The target was a bacterial phosphoglycolate phosphatase.

Target sequence: MIKVVIFDCDGVMFDSKEANIAYYNHILRELGLPPLGEEEVAFVHASTADQAVEFLLSRRRIAEIEAFHRRRRGTDYRPFIKLMKPEPHLREVLEALPPEVKKAISTNRTYTIGEVLAYHGLEKYFDLVVSALDVKRPKPHPDSLEKIIEHFRIRPDEALFVGDTFADEKAAHEAKTPFVAYKNPSLRADYHIEDLIELIEIVREPLRRSGRS

Starting minibinder sequence: SEEEEQDAKDMRLLRLMGNALAALLQHIQMERERIAEGATGGLAEIQKILKIFMKQFRELGADYLELLQKQVAKGNVDPQKIKDLKKARKKVN

The predicted pose of the binder on its target:
């Protein structure tokens, strides 16, 4: 029986690509630095905020990481949060899941997850939020999922993790947690969904689905 | 002195470059694992992203090597870091 549904944030709850590009370009512009190159966008999407900053500064030969972080943390993120697009049926699913089923977030975001949830009015739906700051090793390591499993005192097979990247797949497999691949058929997962609404049936009838015929 | 200030900046930059190269290695390994595990959809996109990360590793690795050699010659950095970088570059290639 599924007792906890765990959501990744970016790529599952929200399409965040436009917001992230605008956010970093804003900070780079204020520092008089070149904007993100097309190939740098790929790195930024794959990385934590701290990894992204270290990469962008190192590429530009800028040693002043504390000045960059101070500017970043001092920047009002709210204008960029509005560029995050909720995935279809996100709120409907959060309201429709059985009330006894807990909901948690596992995200590689660091400083902004609280503001994202507050802006979109989603705080009330989640019993636990685990960011990259809350663990020693972010995904693809299993640490965040293991922290959630320990918090709720459940077995790994009683959690359901919804993700969209290889980092999510690997974290789930290492944590021995059933994995749902959202809008990414290239991943190995126990379930493949194209719409979050499909989670409702999975939670109601968590019988193993033999995805291999 | 001005030399001491520049060396301090170089050492901070080496730390950032080292951390960024480590992240690139992790990303490269993850994309290679996706290919090895038989990803069924999006293989062309996985290969494109892998090539981007490998290019970024080569470019940043070259900058890092240049700065490492400067600071090793001054006695500020353990020469083993040059060997470690060369080993990592072989793994990427």
């Amino acid at each position: 029986m599924i007792k906890v549904v765990i959501f990744d944030c970016d790529g599952v709850m929200f399409d965040s690509k436009e917001a992230n590009i605008a956010y970093y370009n804003h900070i780079l512009r204020e520092l008089g630095l070149p904007p993100l190159g097309e190939e740098e966008v790929a790195f930024v999407h794959a990385s934590t905020a701290d990894q992204a900053v270290e990469f962008l500064l190192s590429r530009r030969r800028i040693a002043e990481i504390e000045a960059f972080h101070r500017r970043r943390r001092g920047t009002d993120y709210r204008p960029f949060i509005k560029l995050m697009k909720p995935e279809p049926h996100l709120r409907e699913v959060l309201e429709a899941l059985p009330p006894e089923v807990k909901k948690a977030i596992s995200t590689n975001r660091t400083y902004t997850i609280g503001e994202v949830l507050a802006y979109h009015g989603l705080e009330k739906y989640f019993d636990l939020v685990v960011s990259a700051l809350d663990v020693k090793r972010p995904k693809p390591h299993p640490d965040s999922l293991e922290k959630i499993i320990e918090h709720f005192r459940i077995r790994p097979d009683e959690a359901l993790f919804v993700g969209d990247t290889f980092a999510d797949e690997k974290a789930a497999h290492e944590a021995k947690t059933p994995f749902v691949a959202y809008k990414n058929p290239s991943l190995r997962a126990d379930y493949h969904i194209e719409d979050l609404i499909e989670l409702i049936e999975i939670v109601r009838e968590p019988l193993r689905r033999s995805g291999r015929s | 002195s001005e030399e001491e200030e520049q060396d301090a900046k170089d050492m901070r930059l080496l730390r950032l470059m080292g951390n960024a190269l480590a992240a690139l290695l992790q990303h490269i390994q993850m994309e290679r694992e996706r290919i090895a595990e038989g990803a069924t959809g999006g293989l062309a996109e996985i290969q494109k992203i892998l090539k981007i990360f490998m290019k970024q590793f080569r470019e940043l690795g070259a900058d890092y090597l240049e700065l490492l050699q400067k600071q090793v010659a001054k006695g500020n950095v353990d020469p083993q870091k040059i060997k470690d970088l060369k080993k990592a570059r072989k793994k990427v290639n």

All structures and binding outcomes were computed, and none has been measured experimentally.

The first candidate, Leu24→Ala + Asp63→Thr, was expected to bind far more weakly than the starting design, which served as the template. Leu24, in the binder's first helix, had rested against target Phe43 and Phe55, while Asp63, in the second, formed a salt bridge with target Arg61. The candidate could not be placed reliably on the target. Lost hydrophobic bulk, lost charge or both may have been responsible.

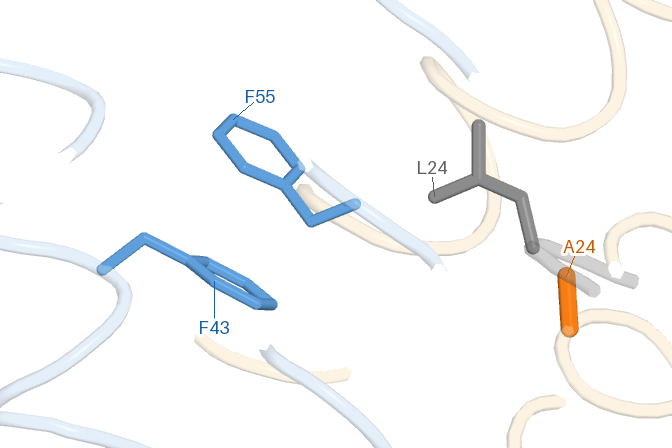
Leu24→Ala beside target Phe43 and Phe55, with the old side chain gray, the new one orange and target residues blue. Here and below, any dashes link polar atoms that lie close in one sampled model; the text goes by what most predictions agree on, which may be fewer bonds.

Arg12→Tyr + Leu16→Arg was predicted to fall far behind the template. In the first helix, Tyr12 reached target Ile65, but Arg16 left the leucine's site among target Leu57, Ala63 and Ile65 to pair with Glu54. The new salt bridge may have been poor compensation for that nonpolar contact, although the mutations were not separated.

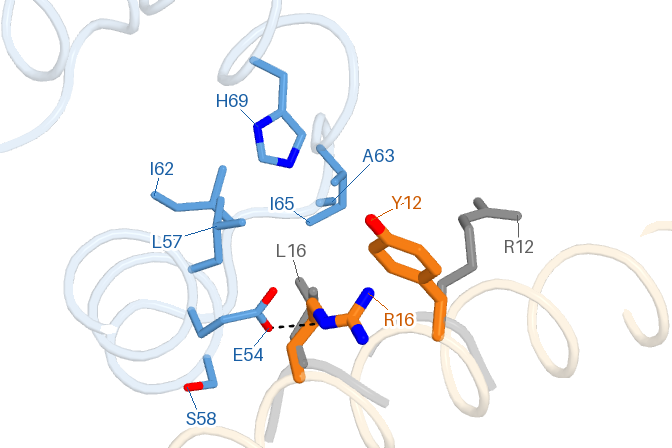
Arg12→Tyr + Leu16→Arg near target Glu54, Leu57, Ala63 and Ile65.

Following Met30→Leu, modeled binding was reduced. Methionine had extended from the first helix to target Phe166, whereas leucine only grazed target Ser186. The shorter, branched side chain apparently could not reach the aromatic ring.

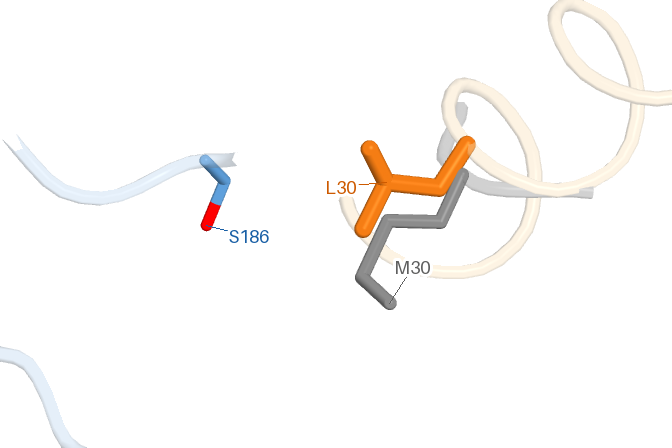
Met30→Leu near target Ser186, with the template laid onto the new pose.

Leu16→Tyr + Ala20→Gln severely impaired predicted binding and yielded no dependable model of the complex. Leu16 had occupied its nonpolar site, and Ala20, one turn along the helix, had sat against target Phe55. Both replacements were larger and more polar, so either could have crowded this surface.

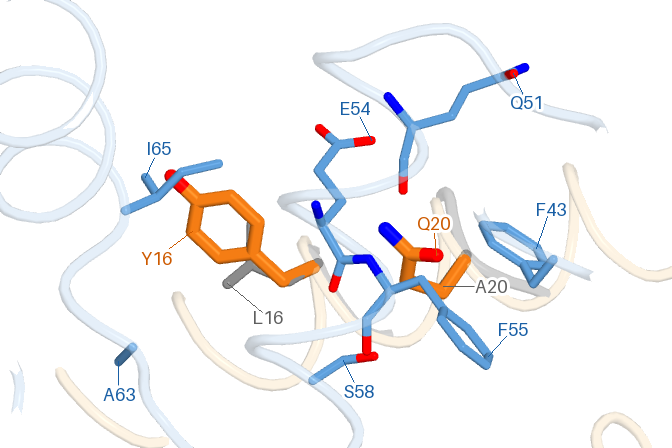
Leu16→Tyr + Ala20→Gln, laid onto the template's pose, near target Phe55, Ala63 and Ile65.

The His27→Phe candidate was expected to bind much less tightly than the template. Histidine, in the first helix, had contacted target Phe43 and Ala46 and hydrogen-bonded to Ser47. Phenylalanine, which cannot form that bond, retained only Ala46. In this setting, the ring seemed to give up a polar interaction without finding better packing.

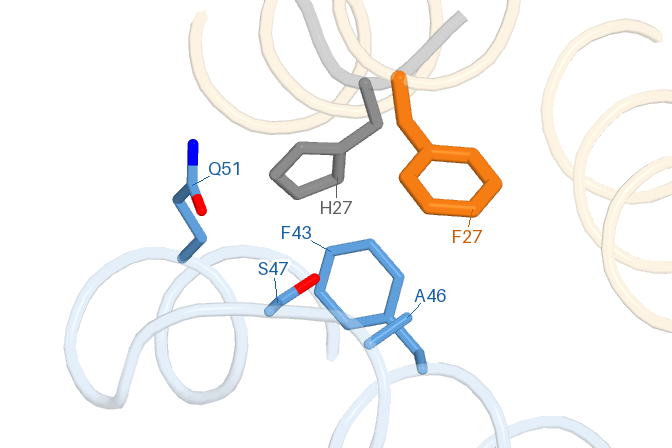
His27→Phe beside target Phe43, Ala46 and Ser47.

If tested, Leu13→Met should come out about level with the template. Leucine, early in the first helix, had leaned on target Arg61, and the more flexible methionine also reached Ser58, Ile62 and Ala63. The broader contact brought no evident predicted benefit, and the mutation was not retained.

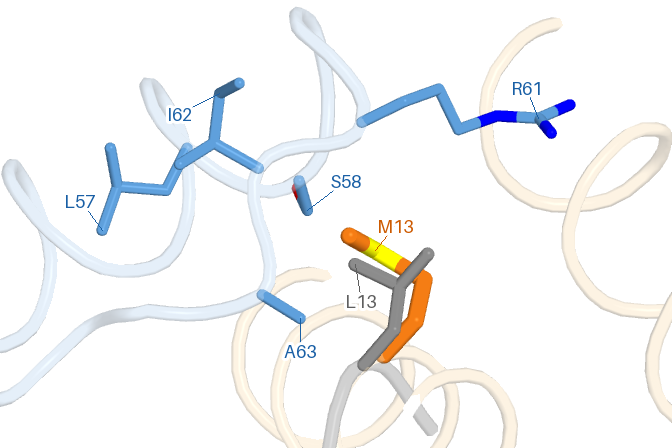
Leu13→Met among target Ser58, Arg61, Ile62 and Ala63.

With Arg15→Leu + Ala20→Phe, computed binding dropped sharply, and the binder's position on the target became uncertain. Arg15 had made no consistent contact, whereas Ala20 lay directly against target Phe55. A clash from the bulky new ring was the likelier cause, though an effect of removing the arginine could not be excluded.

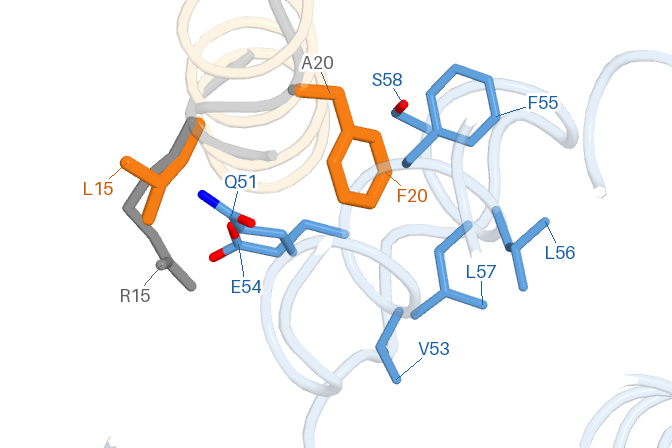
Arg15→Leu + Ala20→Phe, laid onto the template's pose, near target Glu54, Phe55 and Ser58.

Gly41→Ala weakened predicted binding. Glycine, in the loop between the binder's first two helices, had brushed target Pro185 and Ser186, while alanine made no stable contact. Farther away, binder Leu13 and Met17 lost touch with target Arg61. Glycine tolerates backbone angles that alanine disfavors, so an altered loop may have moved the helices.

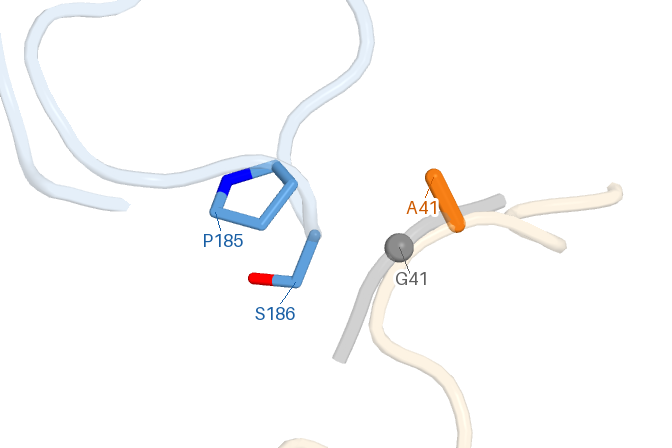
Gly41→Ala near target Pro185 and Ser186.

The Glu37→Ala + Leu60→Pro candidate was expected to bind far more weakly, and no trustworthy binding mode emerged. Removing Glu37 from the first helix should have relieved repulsion from target Glu169. Leu60, however, had contacted target Ser58 from within the second helix, which proline would tend to break. That disruption plausibly dominated.

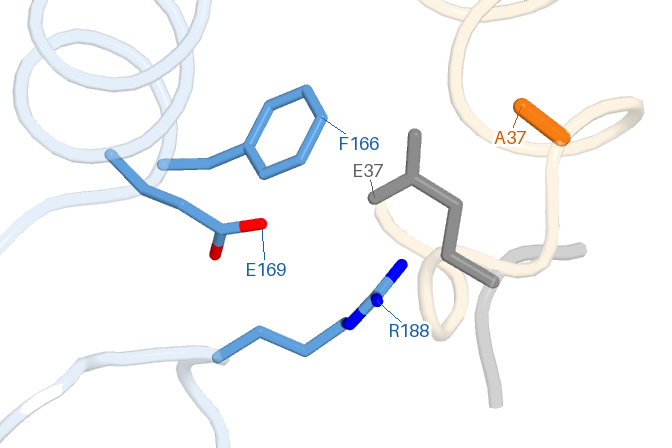
Glu37→Ala, laid onto the template's pose, near target Phe166, Glu169 and Arg188.

Glu31→Leu was predicted to come out ahead of the template. The glutamate, in the first helix, had no persistent target contact, and leucine made only light contact with Phe166. Elsewhere, the backbone of binder Leu16 and Met17 gained hydrogen bonds to target Ser58, and binder Arg34 exchanged its hydrogen bond to target Ser186 for a salt bridge with Glu169. Removing a charge near an aromatic surface may have let the helix settle more favorably. This candidate became the template.

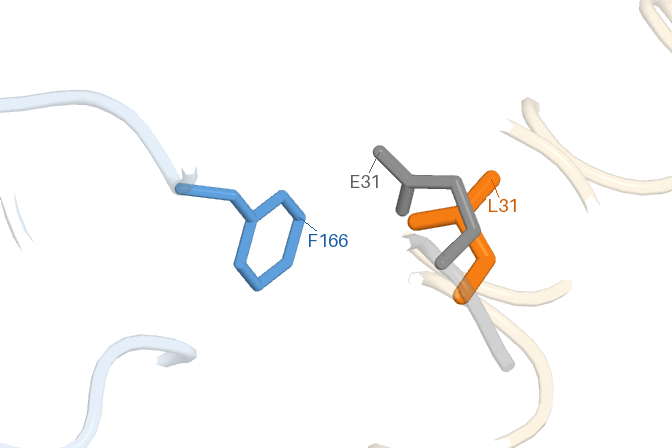
Glu31→Leu beside target Phe166.

Following Met30→Phe, modeled binding was essentially unaltered, so methionine was kept. Both side chains lay against target Phe166. Together with the earlier leucine result, this suggested that the position needed a hydrophobic group long enough to reach the ring, with no clear preference for an aromatic one.

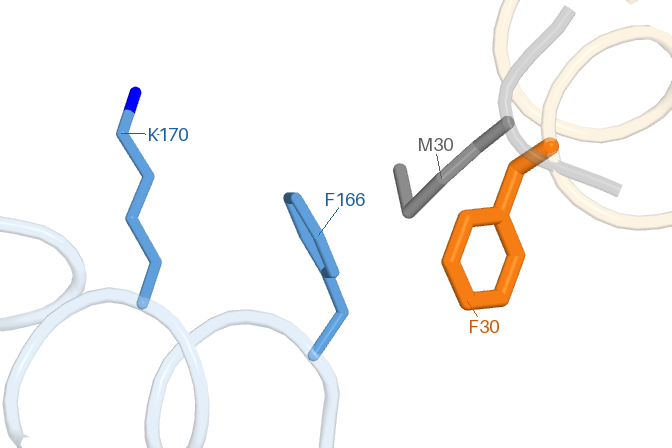
Met30→Phe near target Phe166 and Lys170.

Ile52→Val made little difference to predicted binding and was not adopted. From the second helix, isoleucine had touched target Glu39 and Ala42, while the smaller valine kept only Glu39. The contact with Ala42 therefore appeared to contribute little.

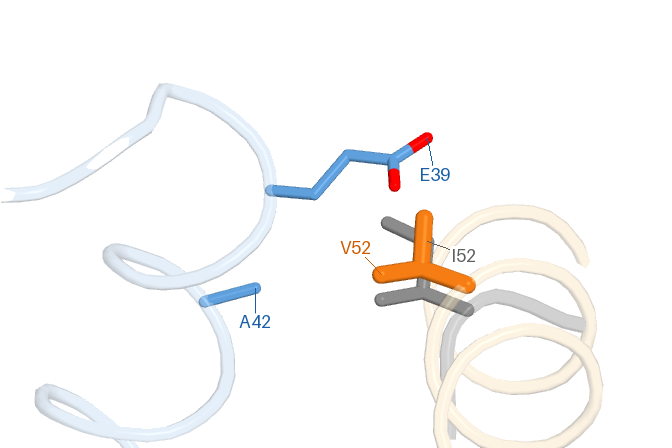
Ile52→Val beside target Glu39 and Ala42.

The Ala23→Asn + His27→Phe candidate was expected to bind more tightly than the template. Ala23, in the first helix, had contacted target Phe43 and Gln51. Asparagine gave up Phe43 but added a hydrogen bond to Gln51. Phe27 lost the histidine's hydrogen bond but now nestled among target Phe43, Ala46, Ser47 and Phe166. Binder Leu31 and Arg34 also engaged target Ser186, while Arg34 released Phe166 and Glu169.

Since His27→Phe alone had fared badly in the starting design, its effect probably depended on Asn23, Leu31 or both. Asn23 was never examined alone, so neither new mutation could be credited separately. Both were carried into the template.

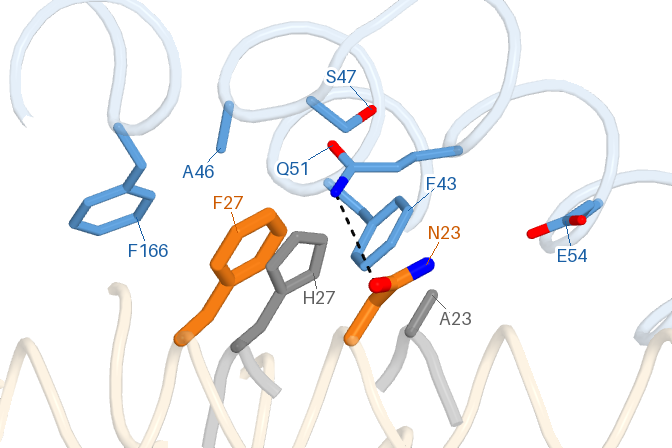
Ala23→Asn + His27→Phe among target Phe43, Ala46, Ser47, Gln51 and Phe166.

If tested, Ala20→Leu + Leu67→Phe should rank far below the template. The binder shifted, with Leu20 meeting target Leu57 and Ile65 instead of Phe55, and binder Leu16 losing target Ala63 and its backbone hydrogen bond to Ser58. Position 67, in the second helix, had no lasting target contact before or after, which pointed to excess bulk at position 20 as the more probable cause.

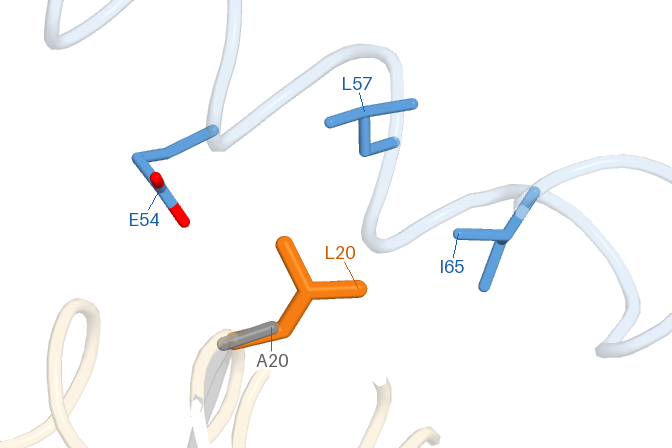
Ala20→Leu near target Glu54, Leu57 and Ile65, with the template laid onto the new pose.

After Glu33→Tyr + Glu59→Asn, computed binding was greatly reduced, and the complex could not be modeled with confidence. Binder Glu33, in the first helix, had lain at the edge of target Arg188, and binder Glu59, in the second, had formed a salt bridge with target Arg59. Each mutation removed a negative charge near an arginine, so weaker electrostatic attraction was a possible explanation.

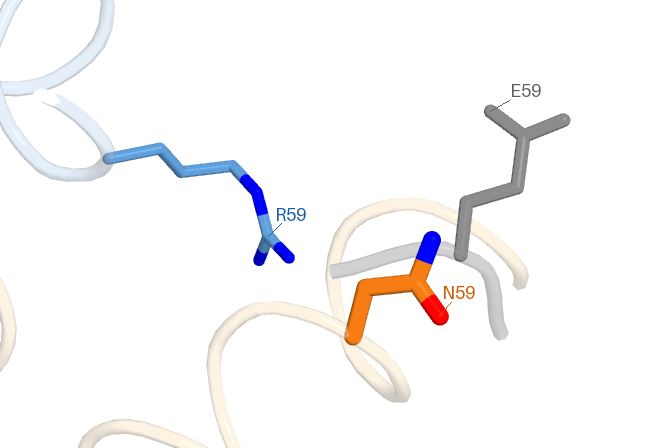
Binder Glu59→Asn beside target Arg59.

Ala20→Met + Leu67→Ile strongly impaired predicted binding. The binder again moved, bringing Met20 against target Ser58 rather than Phe55 and giving Ile67 a new contact with target Ile62. The backbone hydrogen bonds from binder Leu16 and Met17 to target Ser58 disappeared. Every enlargement of Ala20 had thus accompanied a large predicted loss, consistent with a tight space, although each was paired with another mutation.

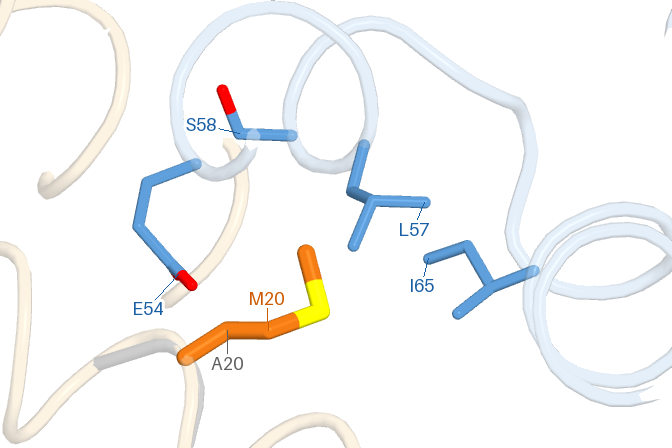
Ala20→Met near target Glu54, Leu57, Ser58 and Ile65, with the template laid onto the new pose.

The best design overall carried Ala23→Asn + His27→Phe + Glu31→Leu. It had a confidently modeled interface and was predicted to bind better than the starting design.

Final minibinder sequence: SEEEEQDAKDMRLLRLMGNALANLLQFIQMLRERIAEGATGGLAEIQKILKIFMKQFRELGADYLELLQKQVAKGNVDPQKIKDLKKARKKVN

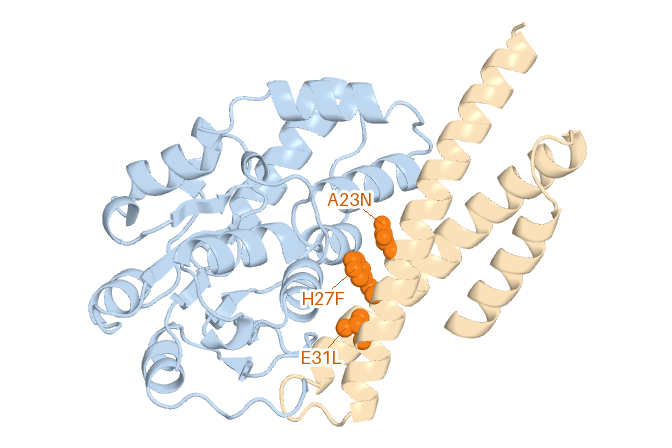
The final complex, with the target pale blue, the binder pale orange and side chains that differ from the start shown as orange spheres.

The predictions favored a closely fitted, largely nonpolar face on the binder's first helix. Leu16 covered target Leu57, Ala63 and Ile65, a small Ala20 accommodated Phe55, and Leu24 spanned Phe43 and Phe55. Around target Phe166, they favored methionine or phenylalanine at binder position 30 and leucine over glutamate at 31. Phe27 bridged target Phe43 and Phe166, but was favored only alongside Leu31 and Asn23, the latter hydrogen-bonded to target Gln51. On the second helix, the favored design kept the acidic Glu59 and Asp63 opposite target Arg59 and Arg61, respectively.

The predictions disfavored leucine at binder position 30, alanine in place of loop Gly41, and Phe27 on its own. On the less certain evidence of paired mutations, they also argued against enlarging Ala20, shrinking Leu24, putting large polar residues at 16, neutralizing the acids facing target arginines, or placing proline in the second helix.